# Side chains at a nanobody interface with a plasmid stabilization protein

The target was a plasmid stabilization protein from Alphaproteobacteria, or possibly one domain of it. Its binding site combined β-strands bearing small hydrophobic side chains with helices that mixed nonpolar and acidic residues. The binder was a 126-residue nanobody (VHH), which met this surface with its three CDR loops and part of its framework.

Target sequence: MIVVFAETAEADLERIGDYISSDNPARAAAFVQALIACCERLADAPLGFPLVRRYERRGIRVRTYGNYLIFYRVGAATIDIVHILHGAQDYGPILFPSP

Starting nanobody: EVQLLESGGGEVQPGGSLRLSCAASGFTISSYSLSWYRQAPGKQREWVSTIFRSGRTYYAESVKGRFTISRDNAKNTLYLQMSSLRAEDTAVYYCAARRYGGIDSDYNPWGGIIYWGQGTLVTVKP

Computed backbone of the complex, before any changes:
């Protein structure tokens, strides 16, 4: 299976890198690269992480990396990274906005 | 007809350099996130590097500082400049173009698109 980053996840990575870079540019680059590597390794165990609590029927799984949460969905051929958010954020409405 | 065609692989001494090219036809690379992967004999494919549509570049730790990913939108070509090559870099290198079609409110994507190249062999002599 192959990892694919949604536009939202690409924007999240940019935002995370910019936030850390305001304090430490070298650390920002290293951290974002580690996040991407972590995402790419999901191909080794796509179902290895739990479904998002209270939203299990939505099919989104979550993997923790440091203070960040990698939200992803397992498709037939792809692993879709949908968001990467800080664990302190109110991520429910971000992931599952009201109709 | 969509095609990705890698070239530039070959045999090189430790510490040497190679430049891999990945020429795309049938689509425009600027609309895709572009990556290099590699697979050594008997091992799983591993991620090497990505250039996102924004132009931002990222590298696996094992190649950071030695490899540089780039693209030339006018030539519709992706590159991987490899330097300070080591025996553990020996692998078949694949390029991939990836685009995500979008997600509806129930996270039902209308399609992820992945195009793969055929691979080019890089051998670093022991």
């Amino acid at each position: 299976m192959i990892v694919v980053f949604a536009e939202t996840a690409e924007a999240d990575l940019e935002r995370i890198g910019d936030y850390i870079s305001s304090d430490n540019p070298a650390r920002a680059a290293a951290f974002v690269q580690a996040l991407i590597a972590c995402c790419e390794r999901l191909a080794d165990a796509p179902l290895g992480f739990p479904l998002v609590r209270r939203y299990e029927r939505r099919g989104i799984r979550v993997r923790t990396y440091g203070n960040y949460l990698i939200f992803y969905r397992v498709g037939a051929a792809t692993i879709d990274i949908v968001h990467i958010l800080h664990g302190a954020q109110d991520y429910g409405p971000i992931l599952f906005p009201s109709p | 007809e969509v095609q990705l065609l890698e070239s530039g692989g070959g045999e090189v001494q430790p510490g040497g350099s190679l430049r891999l090219s990945c020429a795309a036809s049938g689509f425009t690379i600027s609309s895709y996130s572009l990556s290099w992967y590699r697979q050594a004999p008997g091992k799983q494919r591993e991620w090497v590097s990505t250039i996102f549509r924004s132009g931002r570049t990222y590298y696996a730790e094992s190649v950071k500082g030695r490899f540089t990913i780039s693209r030339d939108n006018a030539k519709n070509t992706l590159y991987l400049q490899m330097s300070s090559l080591r025996a553990e870099d020996t692998a078949v290198y694949y390029c991939a173009a990836r685009r995500y079609g979008g997600i509806d409110s129930d996270y039902n994507p209308w399609g992820g698109i992945i195009y793969w190249g055929q691979g080019t062999l890089v051998t670093v002599k022991p």

All binding effects and structures described here were computed, and none was measured. Numbering runs sequentially along each chain and follows no antibody scheme. Each variant was made from, and compared with, the best design up to that point, called the parent.

## 1. Tyr58→Phe

Tyr58 in CDR2 lay against the target's helical residues Val32, Gln33 and Ile36, and this mutation removed its hydroxyl. Predicted binding by the variant trailed that of the parent. Phe58 touched the same residues, so its contacts did not explain the loss, although packing shifted elsewhere, at binder Tyr37 and Tyr100.

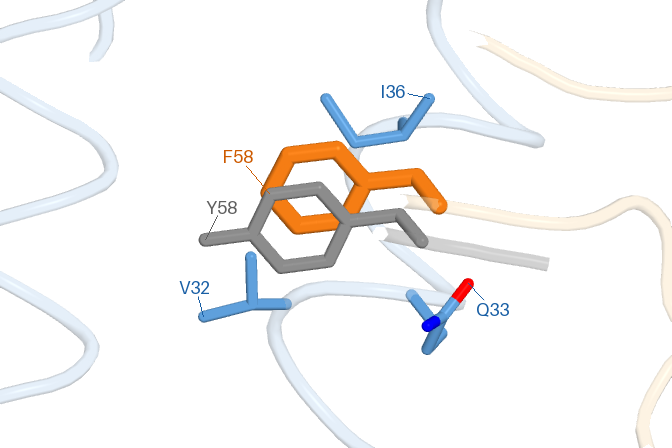
Tyr58→Phe beside target Val32, Gln33 and Ile36, with the old side chain gray, the new one orange and target residues blue. Only one of the repeated predictions is pictured each time, with dashes for its possible hydrogen bonds; the text counts only contacts that most of the models share.

## 2. Ile114→Val

Ile114 in CDR3 rested on the target's strand residues Ile2, Val4 and Thr78. With valine, one carbon smaller, the design was predicted to rank far above the parent as a binder, and it became the new parent.

Val114 touched only target Ile2, but binder Tyr37 and Arg98 now reached that residue too, and the backbone of binder Gly112 hydrogen-bonded to target Thr78. The smaller side chain may have let its neighbours settle closer to the strands. A residue can thus lose contacts while the interface around it gains them.

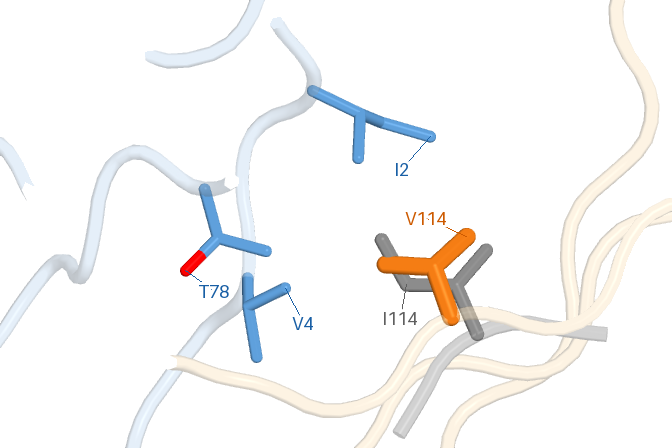
Ile114→Val with target Ile2, Val4 and Thr78.

## 3. Tyr58→Leu

Leucine replaced the CDR2 ring that covered target Val32, Gln33 and Ile36. Computed affinity stood far below that of the parent. The variant could not be placed reliably on the target. Hydrophobicity alone was apparently insufficient, perhaps because a branched side chain could not cover the helix as tyrosine did.

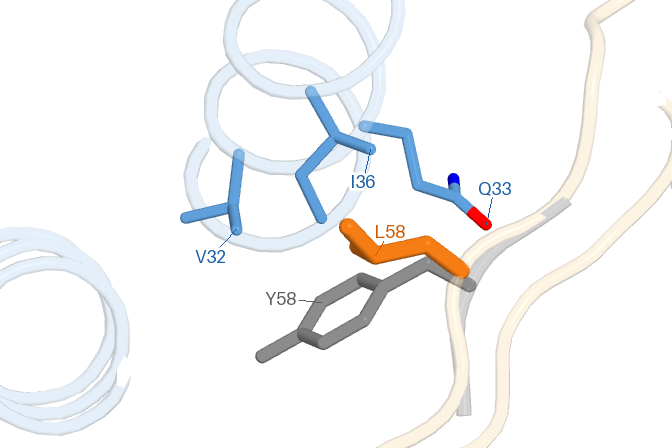
Tyr58→Leu laid onto the parent's pose, with target Val32, Gln33 and Ile36.

## 4. Phe52→Tyr

Phe52 in CDR2 sat among target Phe5, Glu10, Leu13 and Ile36, where strand met helices. Modelled binding by the tyrosine variant fell far short of the parent's. No dependable complex emerged, but the added hydroxyl plausibly lacked room or a hydrogen-bond partner in this largely nonpolar patch.

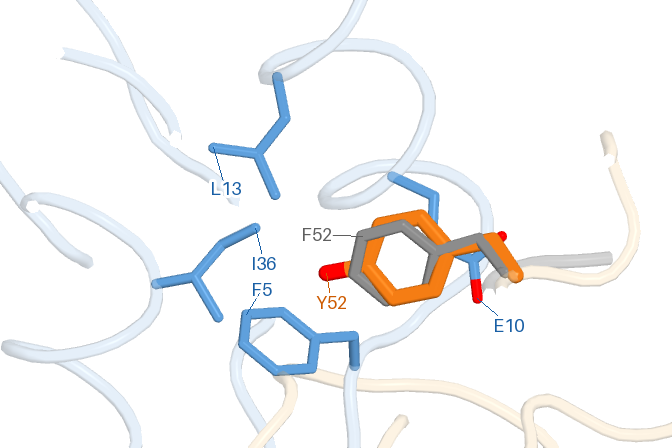
Tyr in place of Phe52, overlaid on the parent's pose near target Phe5, Glu10, Leu13 and Ile36.

## 5. Val114→Ser

Val114 in CDR3, which contacted target Ile2, was exchanged for a small polar residue. With serine, the binder was expected to rank far below the parent. Its binding geometry was uncertain. Taken with the isoleucine comparison, this suggested that the position needed a compact side chain that still offered nonpolar surface.

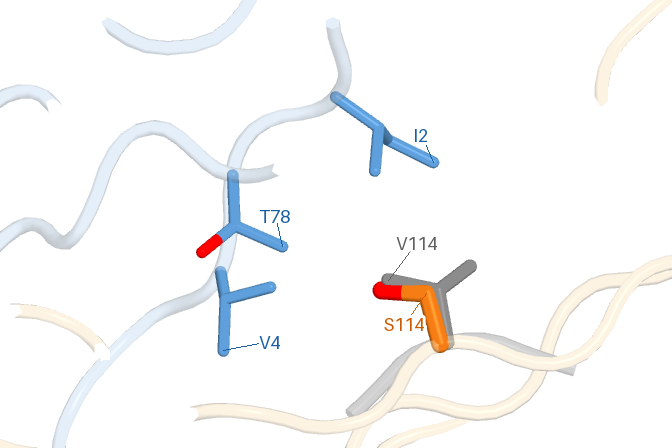
Val114→Ser superimposed on the parent's pose, with target Ile2, Val4 and Thr78.

## 6. Arg53→Lys

Arg53 in CDR2 lay along target Glu7 and formed a salt bridge with target Glu10. Predicted affinity after the change to lysine stood level with that of the parent, which was retained.

Lys53 paired with Glu7 instead. Binder Ser54 lost its hydrogen bond to target Glu14, while the backbone of binder Tyr107 gained one to target Arg73. Either positive side chain seemed to suit this acidic stretch.

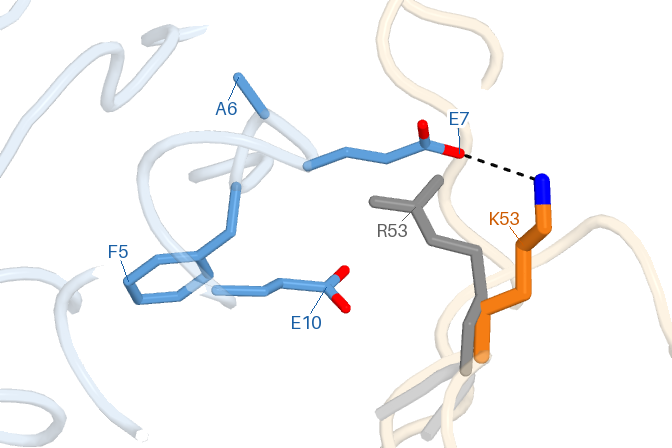
Arg53→Lys with target Phe5, Ala6, Glu7 and Glu10.

## 7. Gly112→Pro

Gly112 in CDR3 met target Thr78 through a backbone hydrogen bond. Computed binding by the proline variant surpassed that of the parent, and the mutation was carried forward alongside Val114.

Pro112 gave up that bond and laid its ring against target Val4 and Thr78. Binder Tyr100 gained contact with target Val4 and Phe5, and binder Arg45 hydrogen-bonded to the backbone of target Met1. The added packing probably helped, and a stiffer loop may also have contributed.

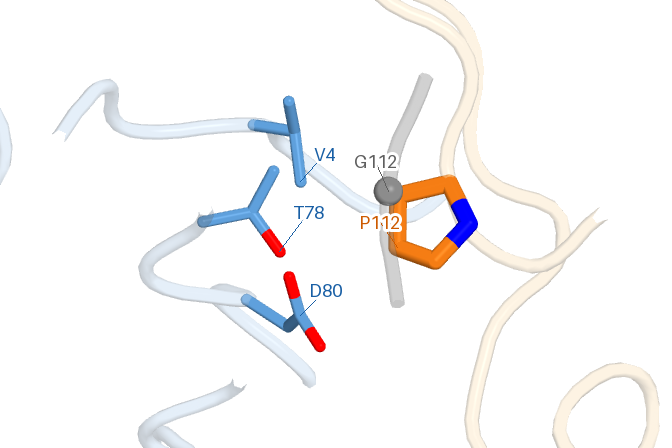
Gly112→Pro with target Val4, Thr78 and Asp80.

## 8. Ser33→His

Ser33 in CDR1 hydrogen-bonded to target Glu10. With histidine there, the design ranked far below the parent in predicted binding. His33 touched target Phe5, but the bond to Glu10 disappeared, as did the contact between binder Tyr100 and Phe5. The ring was probably too bulky for a site that suited a short hydrogen-bond donor.

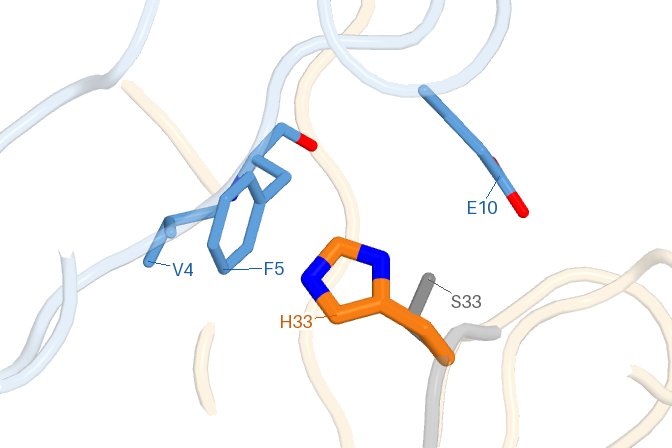
Ser33→His with target Val4, Phe5 and Glu10.

## 9. Tyr58→Lys

This mutation put a flexible, charged chain where Tyr58 of CDR2 met target Val32, Gln33 and Ile36. Modelled affinity stood far below the parent's, and no trustworthy arrangement of the complex was found. Lysine presumably sacrificed the ring's flat surface and brought a charge close to nonpolar side chains.

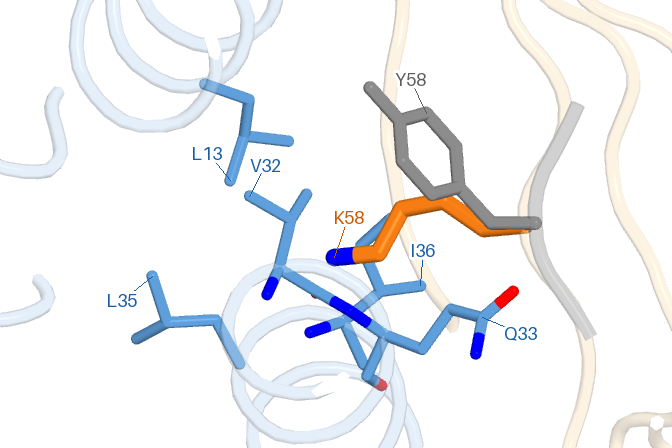
Tyr58→Lys laid onto the parent's pose, with target Leu13, Val32, Gln33, Leu35 and Ile36.

## 10. Tyr100→Phe

Tyr100 in CDR3 contacted target Val4, Phe5, Ala6 and Asp80, and shared a main-chain hydrogen bond with target Glu7. Predicted binding by the phenylalanine variant trailed the parent's by a wide margin. Its position on the target was unresolved. The hydroxyl appeared to matter, but the parent's contacts did not show why, since the hydrogen bond involved only backbone atoms.

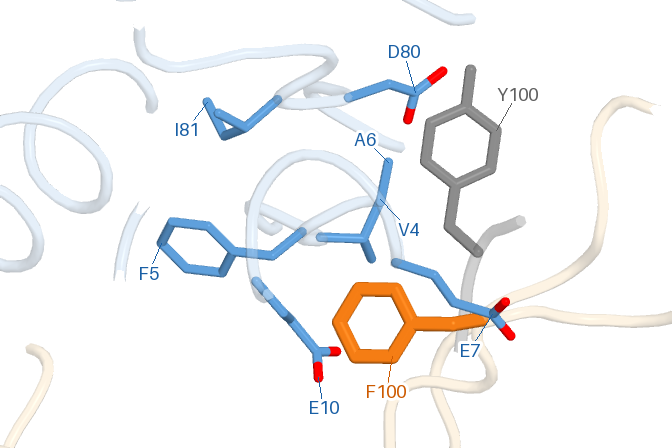
Tyr100→Phe overlaid on the parent's pose, near target residues including Val4, Phe5, Ala6, Glu7 and Asp80.

## 11. Gly101→Tyr

Gly101 in CDR3 only grazed target Ala6 and Glu7. With tyrosine, the binder was predicted to rank alongside the parent, so glycine stayed. The new ring leaned on Glu7. There seemed to be room for it, but little to gain from covering a charged residue.

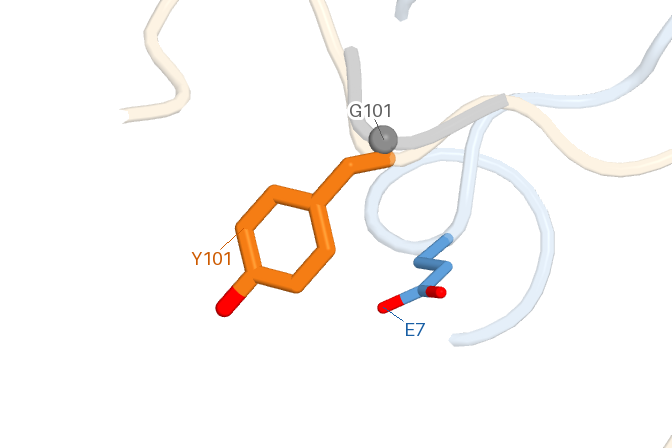
Gly101→Tyr beside target Glu7.

## 12. Phe52→His

A smaller, polar ring replaced Phe52 of CDR2, the partner of target Phe5, Glu10, Leu13 and Ile36. Expected affinity stood far below that of the parent. The model gave no reliable binding mode. As with tyrosine, the likely difficulty was placing polar atoms against a mostly hydrophobic surface.

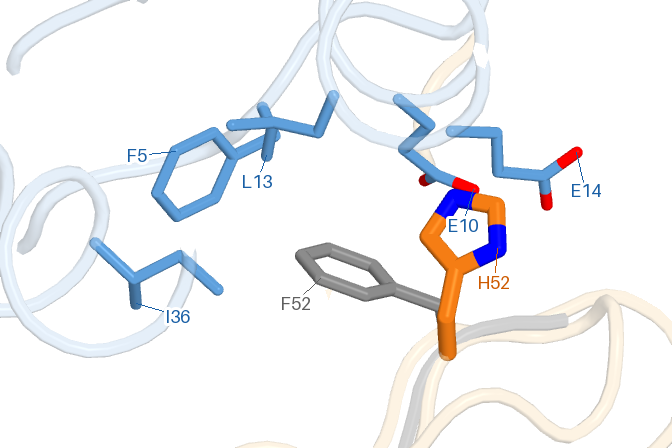
Phe52→His superimposed on the parent's pose, with target Phe5, Glu10, Leu13, Glu14 and Ile36.

## 13. Thr57→Gln

Thr57 in CDR2 made only marginal contact with target Gln33. Computed binding by the glutamine variant resembled that of the parent, and the mutation was not kept. Gln57 also did no more than brush Gln33, which suggested that this side chain lay largely outside the interface.

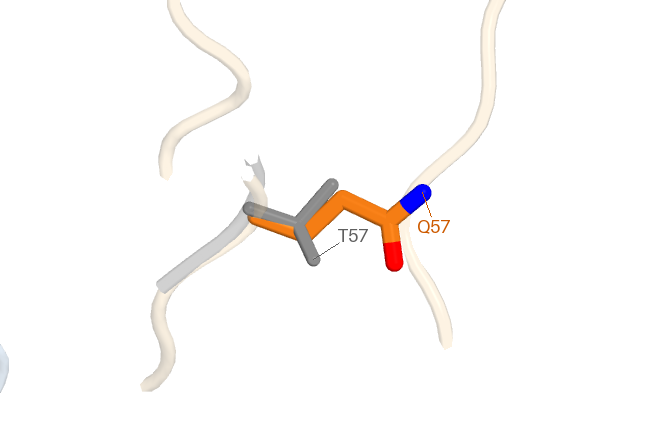
Thr57→Gln, with no target residue near enough to be drawn.

## 14. Phe52→Tyr

Tyrosine again replaced the CDR2 phenylalanine next to target Phe5, Glu10, Leu13 and Ile36, now in the parent carrying Pro112. The variant was predicted to rank far below that parent as a binder. Once more it could not be positioned with confidence, so the change in CDR3 had apparently not made the hydroxyl acceptable.

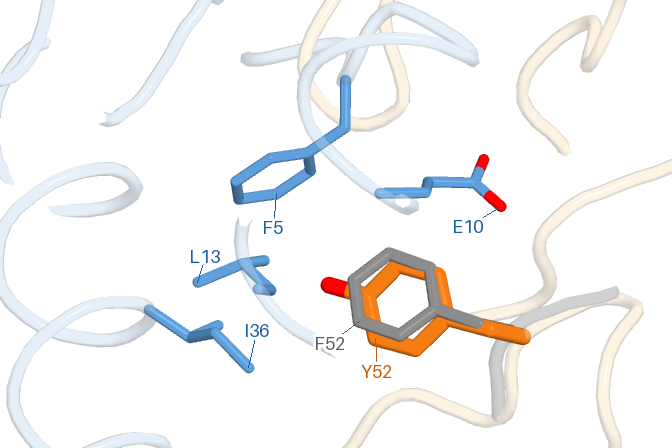
Phe52→Tyr laid onto the Pro112 parent's pose, with target Phe5, Glu10, Leu13 and Ile36.

## 15. Pro112→Ser

Pro112 in CDR3 rested against target Val4 and Thr78. Modelled affinity after the change to serine stood level with the parent's, and proline was retained.

Ser112 kept this packing and added a hydrogen bond to target Asp80. Meanwhile binder Tyr100 lost contact with target Val4 and Phe5, along with its backbone bond to target Glu7, so gains and losses may have cancelled. Because serine matched proline, the advantage over glycine probably did not require a rigid ring.

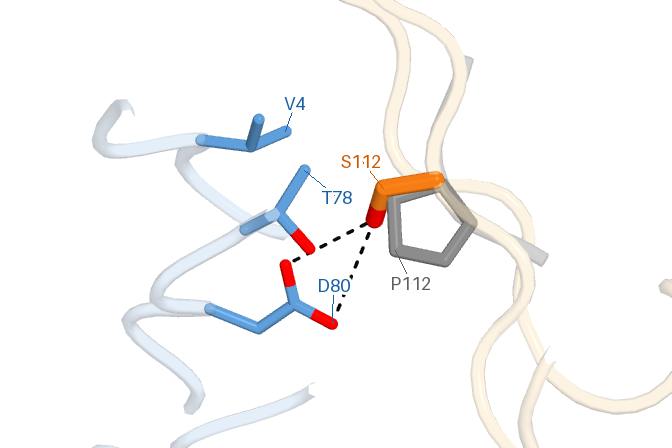
Pro112→Ser with target Val4, Thr78 and Asp80.

## 16. Arg53→Lys

In the Pro112 parent, Arg53 of CDR2 lay against target Glu7 and formed salt bridges with it and with target Glu10. Predicted binding by the lysine variant again resembled that of the parent, and arginine stayed. Lys53 paired only with Glu7, suggesting that the exact pattern of charge pairing mattered little.

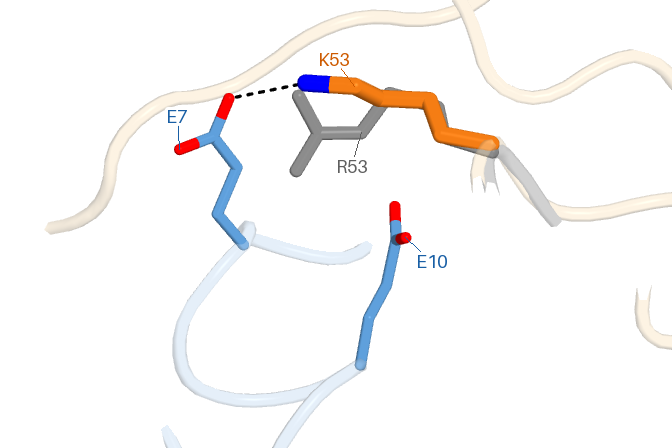
Arg53→Lys with target Glu7 and Glu10.

## 17. Arg98→Tyr

Arg98 in CDR3 touched target Ile2 and Val4, hydrogen-bonded to the backbone of target Val3 and formed a salt bridge with target Glu40. With tyrosine, the binder was expected to rank alongside the parent, which was kept.

Tyr98 lay against target Val4 and Phe5 and bonded to the Phe5 backbone, while binder Trp47 gained a hydrogen bond to Glu40. The binder also lost Tyr37 packing against Glu40, the Arg53 salt bridge to target Glu10 and the Ser54 bond to target Glu14. One network of contacts seemed to have substituted for another.

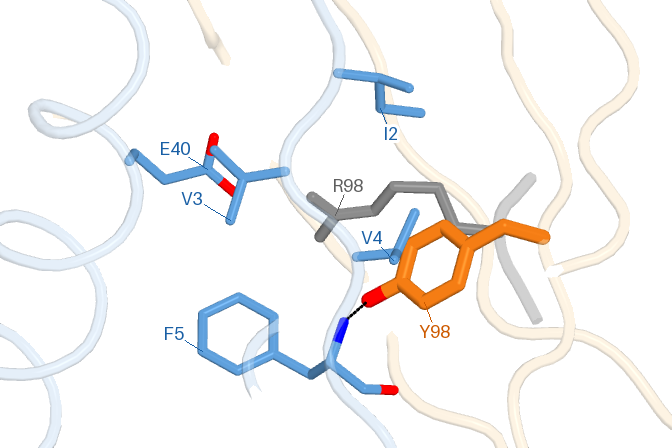
Arg98→Tyr with target Ile2, Val3, Val4, Phe5 and Glu40.

## The best design and what the target favored

The best design was Gly112→Pro/Ile114→Val. Its predicted binding ranked far above that of the starting nanobody, and its interface was modelled with confidence.

Final sequence: EVQLLESGGGEVQPGGSLRLSCAASGFTISSYSLSWYRQAPGKQREWVSTIFRSGRTYYAESVKGRFTISRDNAKNTLYLQMSSLRAEDTAVYYCAARRYGGIDSDYNPWGPIVYWGQGTLVTVKP

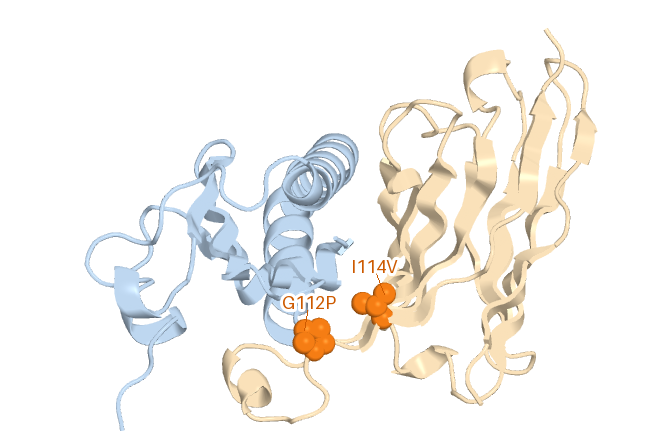
The final complex, with the target pale blue, the binder pale orange and the changed side chains, Pro112 and Val114, as orange spheres.

The predictions favored an interface carried by specific aromatic residues on the binder: Phe52 in the nonpolar patch between strand and helices, Tyr58 against the helix bearing target Ile36, and Tyr100 across the strands. Beside the strands they favored compact side chains, with valine at binder position 114 and proline or serine at 112. Near the acidic helix, they preferred the small donor Ser33 and accepted either arginine or lysine at 53. Binder positions 57, 98 and 101 each tolerated the one alternative tried.

The changes to avoid, by these predictions, were a polar ring at 52, a non-aromatic residue at 58, removal of the tyrosine hydroxyl at 58 or especially 100, histidine at 33, and either the larger isoleucine or the polar serine at 114.